Q: An arginine on one helix of the J domain of Aquifex aeolicus chaperone protein DnaJ 1 meets both chains of an antibody Fv. How should I read variants of this Fv?

The target is DYYEILGVNRDATKEEIKKAYRKLVRIYHPDINPDPSAQEKFKEINEAYHVLIDDERRSEYDAIL

The starting Fv is VH: QVELVQSGAEVKKPGESLKISCKGSGYTFTLYWIGWVRQAPGKGLEWMGEINPFVDGSEYSPSFQGQVTISADKSISTAYLQWSSLKASDTAMYYCARLTASGTAMNYWGQGTLVTVSS VL: DIALTQPASVSGSPGQSITISCTGTSSDPDFLDRLSWYQQHPGKAPKLMIYEVSKRPSGVSNRFSGSKSGNTASLTISGLQAEDEADYYCSSFDWDLWRYVFGGGTKLTVL

A model of the two together, with the target as the first chain:
């Protein structure tokens, strides 16, 4: 799930989500990590961040879990 | 080759709205943050905030939170800086800059947009 | 709170070396590890000269070097040339506050 992708708890604050995201970008960004598998991980990280950083999208996601 | 091209100079009156643009080319627009930096006449550089175009997520300096809106239209590789009501103190040069992949430095800069706000 | 402090001005003669200091405050112990230096000539956009304390982007002369000791970073310009006359800004990023900070700038005069 998105929490596992970012490596944060389900009760993570927005600050914790931002920190986790920025650390993962430094590992998987295509200019830092050219491995094709890292590009797929980078897309997953961005998708997880997109959902979890917004209160409404996060609430909807949590309801499905 | 990476290039950031900003919209032209603006002369405005207090109370008017304004939206200036920064178009990126020569790279995948959504992979990098775009920051906005203000420089008042004769003054230093001030970070205003930044946007991640992939997720349309903005972060603001406390000094500018609620004062401007940073946005992007990834379909045309363009970032924006916007005021709903300009003040004379908004007179400045405004730069957009692309951040490095790690997000720690600004390695490509636009040419700047001069905004003059006077009665 | 976070801040970067630079001297207002420095000067040097052609061919000499000069150093510009940048002293930081932050609760983040790694704050200065992300420090960059920018050069700005009048009427021009800033140019990245040094990032992550001591790394030079492609195309930047090896006359420019960076270092840090304690809470102070330094930009050193060796073999000073007339075109080095410009404003110089240090900058860094605080992870906890998600905030970039610029120093106040240093005007370098080549006499």
């Amino acid at each position: 799930d998105y929490y596992e992708i970012l490596g944060v708890n389900r009760d993570a604050t927005k600050e914790e989500i931002k920190k986790a995201y920025r650390k993962l970008v430094r590992i998987y960004h295509p200019d830092i990590n050219p491995d094709p598998s890292a590009q797929e991980k980078f897309k997953e990280i961005n998708e997880a961040y997109h959902v979890l950083i917004d209160d409404e999208r996060r609430s909807e996601y949590d309801a499905i879990l | 080759q990476v290039e950031l091209v900003q919209s032209g100079a603006e002369v405005k009156k207090p109370g008017e709205s304004l939206k200036i643009s920064c178009k990126g080319s020569g790279y995948t627009f959504t992979l990098y943050w775009i920051g906005w930096v203000r420089q008042a006449p004769g003054k230093g550089l001030e970070w205003m905030g930044e946007i991640n175009p992939f997720v349309d997520g903005s972060e603001y300096s406390p000094s500018f939170q609620g004062q401007v809106t940073i946005s992007a239209d990834k379909s045309i590789s363009t970032a924006y800086l916007q005021w709903s009501s300009l003040k004379a103190s908004d007179t400045a040069m405004y730069y957009c800059a692309r951040l490095t992949a790690s997000g720690t430095a600004m390695n490509y800069w636009g040419q700047g947009t001069l905004v003059t706000v006077s009665s | 709170d976070i801040a970067l402090t630079q001297p207002a001005s420095v000067s040097g003669s052609p061919g000499q070396s000069i150093t510009i200091s940048c002293t930081g405050t932050s609760s983040d112990p790694d704050f200065l590890d992300r420090l960059s230096w920018y050069q700005q000539h009048p009427g021009k956009a800033p140019k990245l000269m040094i990032y992550e304390v001591s790394k030079r982007p492609s195309g930047v002369s090896n006359r420019f070097s960076g270092s840090k000791s304690g809470n102070t970073a330094s930009l050193t310009i060796s073999g000073l040339q007339a075109e080095d006359e410009a404003d110089y800004y240090c900058s860094s990023f605080d992870w906890d506050l998600w905030r970039y900070v610029f120093g106040g700038g240093t005007k370098l005069t080549v006499l």

A: As predictions, since every structure and binding effect here is computed, not measured. Numbering runs sequentially along each chain, making that arginine target R22. Each design is compared with the template, the best design so far.

Q: Heavy-chain F54 rests against target N46, and heavy-chain A101 against target H29 and I32. How would F54N with A101F change the interaction?

A: It is predicted to weaken it. No reliable pose emerges, so neither substitution can be singled out.

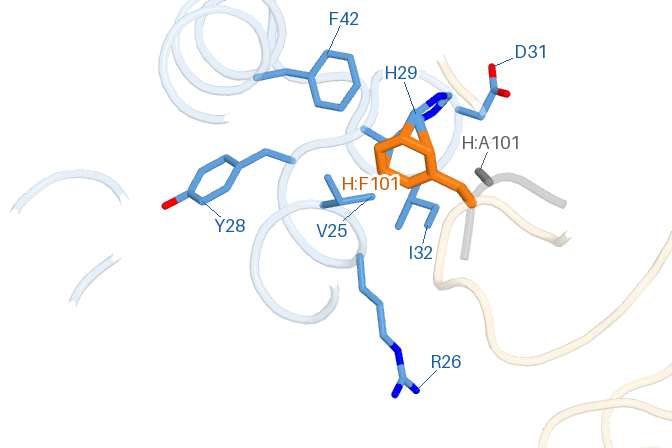
Heavy-chain A101F near target H29, D31 and I32, with the old side chain gray, the new one orange and target residues blue. In every panel, a dashed line is a polar contact in that particular model; some don't hold up in repeat predictions, and the text doesn't count them.

Q: Heavy-chain W33 grazes target Y21 and R22, while heavy-chain E59 forms a salt bridge with target K18. How would you classify binding after W33E with E59V?

A: Essentially unchanged, as modelled. The pose shifts, E33 pairs with target R22 and R26, and V59 only brushes R22. The new salt bridges may offset losing the K18 bridge and a hydrogen bond to target Y21.

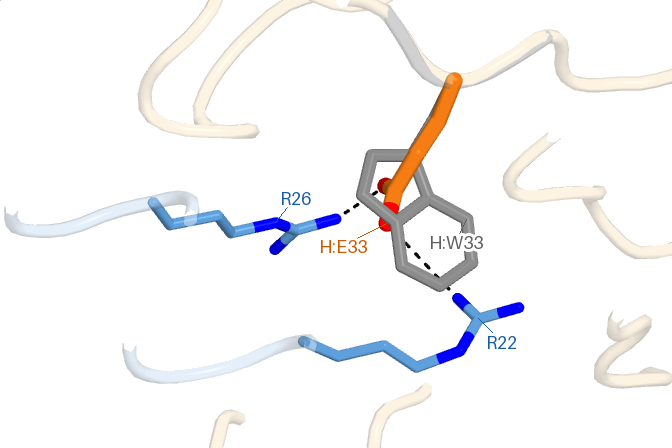
Heavy-chain W33E beside target R22 and R26, with the old binder laid onto the new pose.

Q: Heavy-chain L31 touches target F42 and hydrogen-bonds through backbone to H29. Heavy-chain Y32 lies against target H29 and D31, hydrogen-bonding to the latter. Does L31F with Y32W help, hurt or do neither?

A: It hurts predicted binding, leaving no dependable pose. Losing the tyrosine hydroxyl could matter, though the substitutions aren't separated.

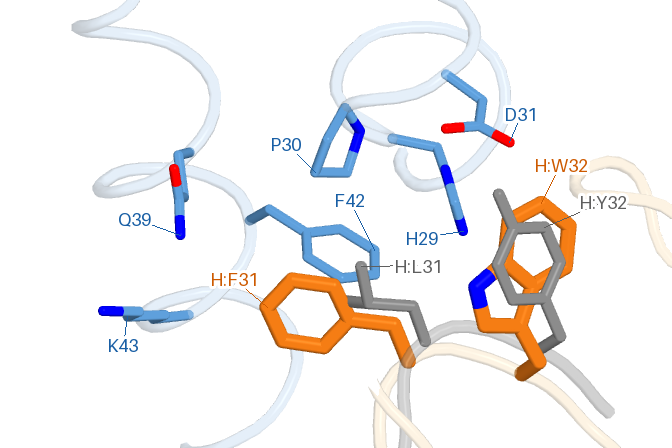
Heavy-chain L31F and Y32W near target H29, P30, D31 and F42.

Q: Does heavy-chain F54N alone, replacing the ring against target N46, outperform the template?

A: No, it is predicted to underperform. Its pose is uncertain, but a small polar amide probably replaces nonpolar packing poorly.

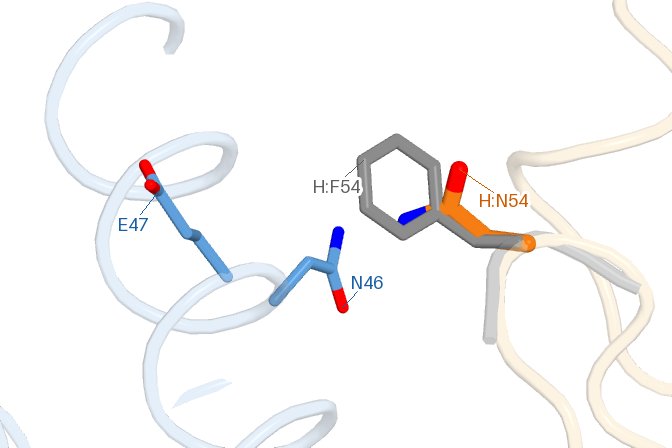
Heavy-chain F54N near target N46 and E47, with the variant laid onto the earlier pose.

Q: With heavy-chain W33F, where tryptophan skims target Y21 and R22, does binding drop?

A: No, predicted binding holds steady. Phenylalanine packs against both residues, so a smaller aromatic ring seems adequate. The starting Fv remains the template.

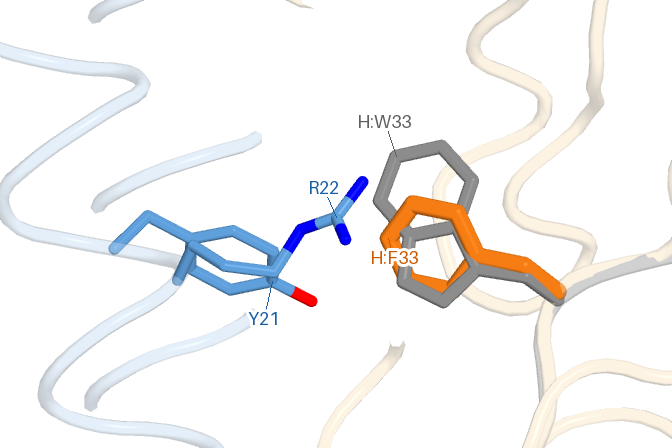
Heavy-chain W33F beside target Y21 and R22.

Q: Heavy-chain Y32 contacts target H29 and D31, and heavy-chain A101 contacts target H29 and I32. What is the impact of Y32H with A101N?

A: Negative, according to the prediction, with no trustworthy pose. Shortening the ring and making the alanine site polar may both suit this target loop poorly.

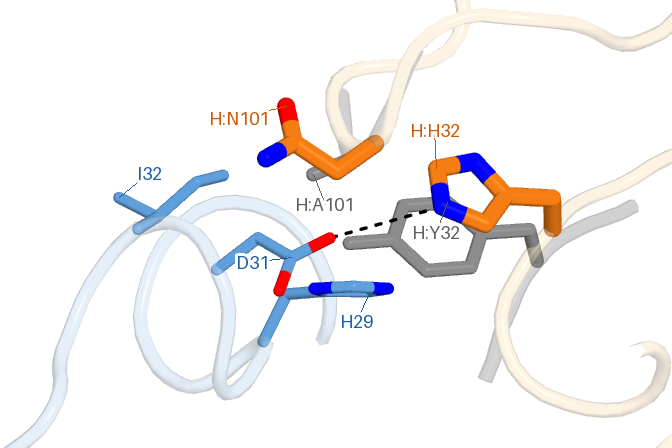
Heavy-chain A101N and Y32H near target H29, D31 and I32.

Q: Heavy-chain L31 meets target H29 and F42, and light-chain F93 leans on target R22. How would heavy-chain L31Y with light-chain F93Y change the interaction?

A: It is expected to strengthen it, and both enter the template. Y31 keeps the backbone bond and F42 contact while also reaching target P30, and Y93 still lies against R22. The broader packing may explain the gain.

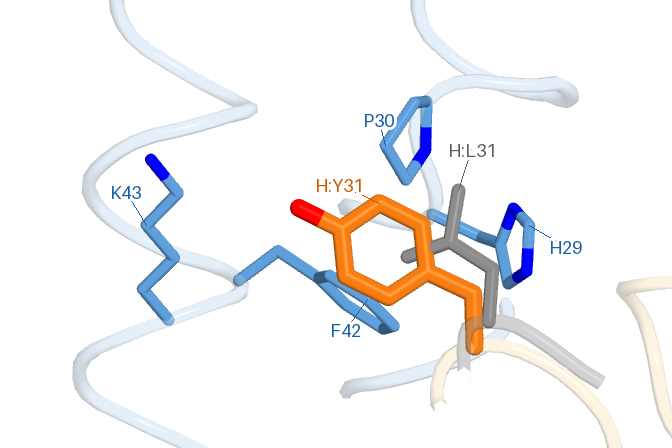
Heavy-chain L31Y near target H29, P30 and F42.

Q: Heavy-chain Y31 now spans target P30 and F42. Is binding increased, decreased or unchanged by Y31L?

A: Decreased, as computed. Leucine contacts target H29 and F42 but misses P30. Because light-chain Y93 stays, this isolates a benefit from heavy-chain Y31, plausibly its ring lying against the proline. The template keeps it.

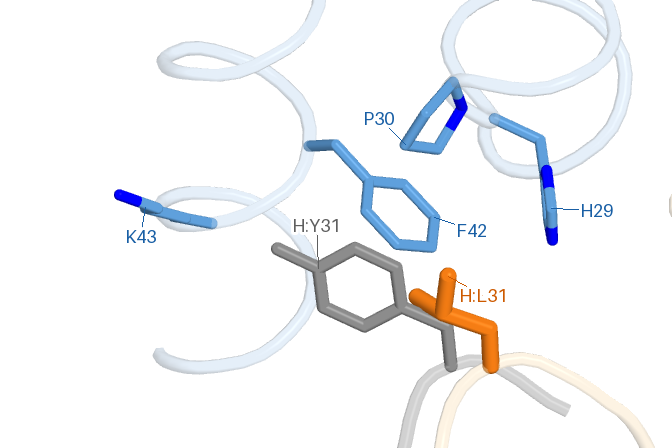
Heavy-chain Y31L near target H29, P30 and F42.

Q: Light-chain W95 lies against target R22 and R26. How do you rate W95D?

A: It helps predicted binding and joins the template. D95 forms a salt bridge with R26, which also gains a backbone hydrogen bond from heavy-chain S102. Charge pairing apparently outweighs the lost ring, even though positive light-chain R34 now sits near R26.

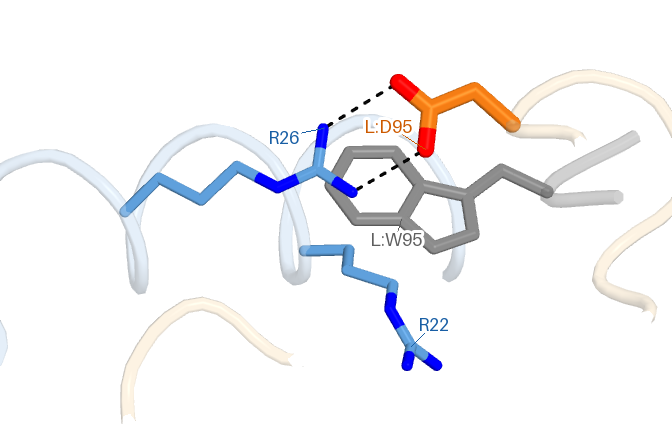
Light-chain W95D beside target R22 and R26.

Q: Heavy-chain V55 nestles against target Y49 and H50, and light-chain D95 pairs with target R26. Does heavy-chain V55L with light-chain D95Y outperform the template?

A: No, its predicted binding is far worse, and no reliable pose emerges. Tyrosine cannot keep the salt bridge and leucine may crowd the helix, but their shares of the loss are unknown.

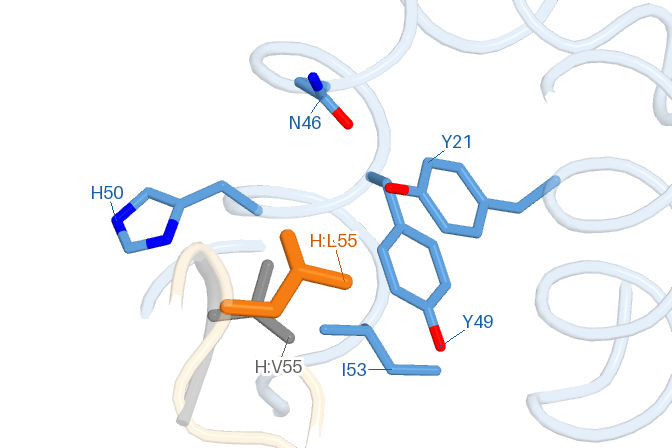
Heavy-chain V55L near target Y49, H50 and I53, with the variant laid onto the earlier pose.

Q: Heavy-chain Y32 presses on target H29 and hydrogen-bonds to D31. Does binding drop with Y32A?

A: Yes, modelled binding drops steeply. Alanine makes no lasting contact. Heavy-chain W33 also loses target Y21, and heavy-chain G103 its backbone bond to target R22, suggesting that the tyrosine steadies the wider interface.

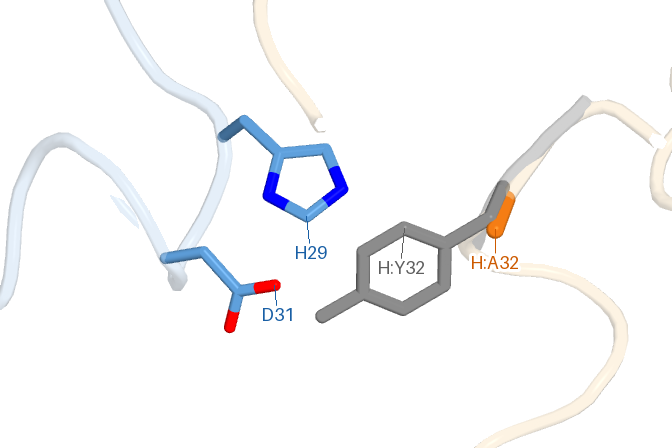
Heavy-chain Y32A beside target H29 and D31.

Q: Heavy-chain N107 has no stable target contact, while light-chain W98 covers target E15, K18 and K19. How would you describe the impact of heavy-chain N107L with light-chain W98G?

A: Positive, by prediction, and both carry forward. Neither new residue holds onto the target, so the contacts don't explain the gain, and neither can take the credit alone.

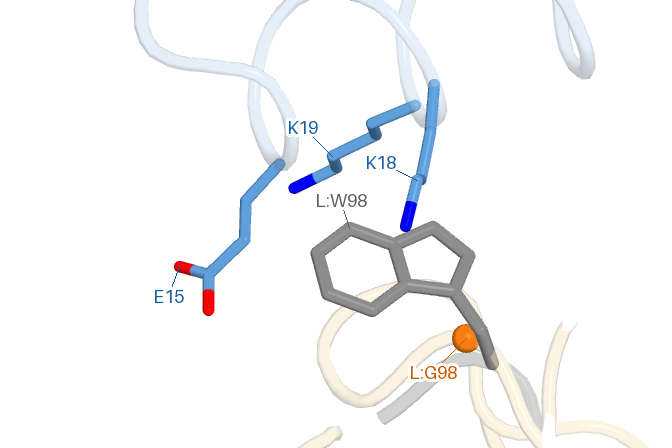
Light-chain W98G near target E15, K18 and K19.

Q: Heavy-chain F54 now touches target N46 and H50, and heavy-chain G57 has no consistent partner. How would F54I with G57V change the interaction?

A: It likely wouldn't, going by the prediction, so the template stays. I54 keeps the N46 contact, and V57 brushes target Y49 and I53. Set beside F54N, this suggests that nonpolar bulk at 54 matters more than a ring, though V57 could be compensating.

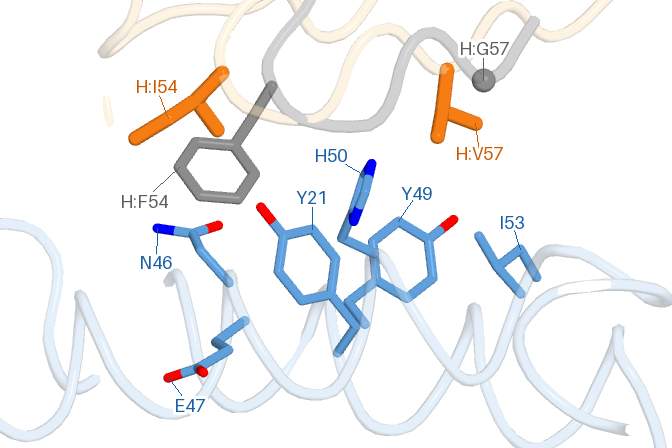
Heavy-chain F54I and G57V near target N46, Y49, H50 and I53.

Q: Heavy-chain N52 hydrogen-bonds to target Y21, and heavy-chain E59 pairs with target K18. How would you classify binding after N52L with E59W?

A: Decreased, as modelled. L52 packs against target Y21 and Y49, and W59 against target K14, E15 and K18. That packing apparently fails to replace the original polar contacts, even with heavy-chain E50 picking up a salt bridge to K18.

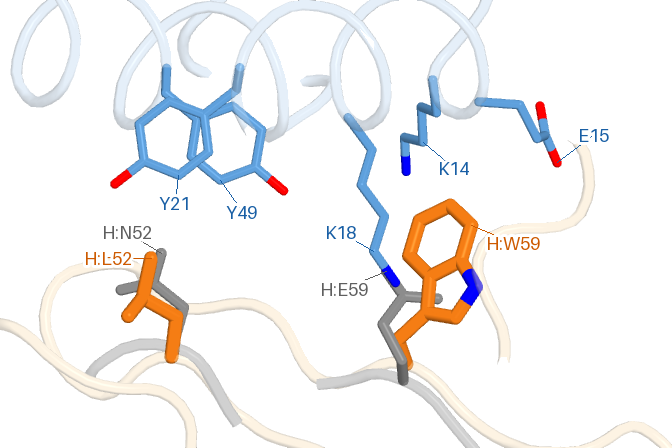
Heavy-chain E59W and N52L near target K14, E15, K18, Y21 and Y49.

Q: In this template, heavy-chain W33 sits against target Y21, R22 and V25. Does W33E alone help or hurt?

A: It hurts predicted binding. E33 finds no stable partner, and target R22 loses its bonds to heavy-chain E50 and G103, engaging light-chain D95 instead. The ring may help organize this patch. Glutamate's neutral showing alongside heavy-chain E59V involves another template and a shifted pose, so its effect probably depends on context.

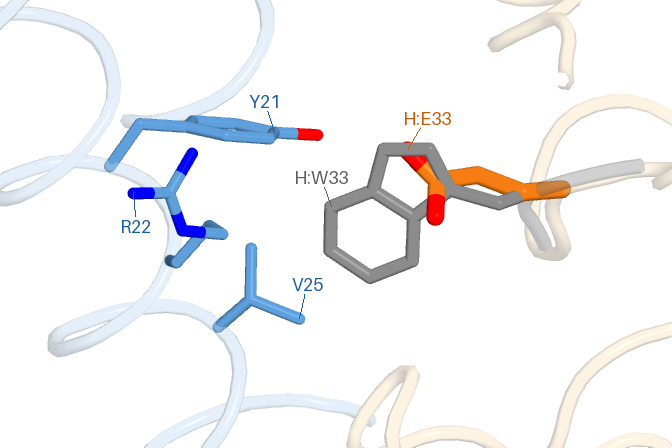
Heavy-chain W33E near target Y21, R22 and V25.

Q: Which design ranks best overall?

A: The one with heavy-chain L31Y and N107L plus light-chain F93Y, W95D and W98G. It is predicted to bind far better than the start, with a confidently modelled interface.

Its sequence is VH: QVELVQSGAEVKKPGESLKISCKGSGYTFTYYWIGWVRQAPGKGLEWMGEINPFVDGSEYSPSFQGQVTISADKSISTAYLQWSSLKASDTAMYYCARLTASGTAMLYWGQGTLVTVSS VL: DIALTQPASVSGSPGQSITISCTGTSSDPDFLDRLSWYQQHPGKAPKLMIYEVSKRPSGVSNRFSGSKSGNTASLTISGLQAEDEADYYCSSYDDDLGRYVFGGGTKLTVL

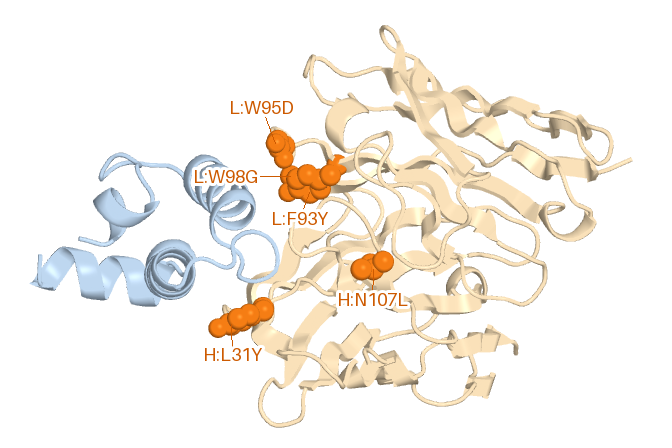
The whole complex, with the target pale blue, the binder pale orange and side chains that differ from the start as orange spheres.

Q: What does this target want from a binder?

A: At the target's H29 to I32 loop, the predictions favor heavy-chain tyrosines at 31 and 32, reaching target P30 and hydrogen-bonding to D31 respectively, with small heavy-chain A101 alongside.

Along the basic helix they favor acids: heavy-chain E59 for target K18, light-chain D96 for K19, heavy-chain E50 for R22 and light-chain D95 for R26. Of these, only D95's benefit is isolated. An aromatic at heavy-chain 33 covers target Y21 and R22, which also hydrogen-bond to heavy-chain N52 and light-chain Y93 respectively. Nonpolar residues at heavy-chain 54 and 55 suit target N46, Y49 and H50.

The predictions argue against shrinking either heavy-chain tyrosine, placing asparagine at heavy-chain 54 or glutamate alone at heavy-chain 33, and trading well-placed polar contacts for sheer bulk.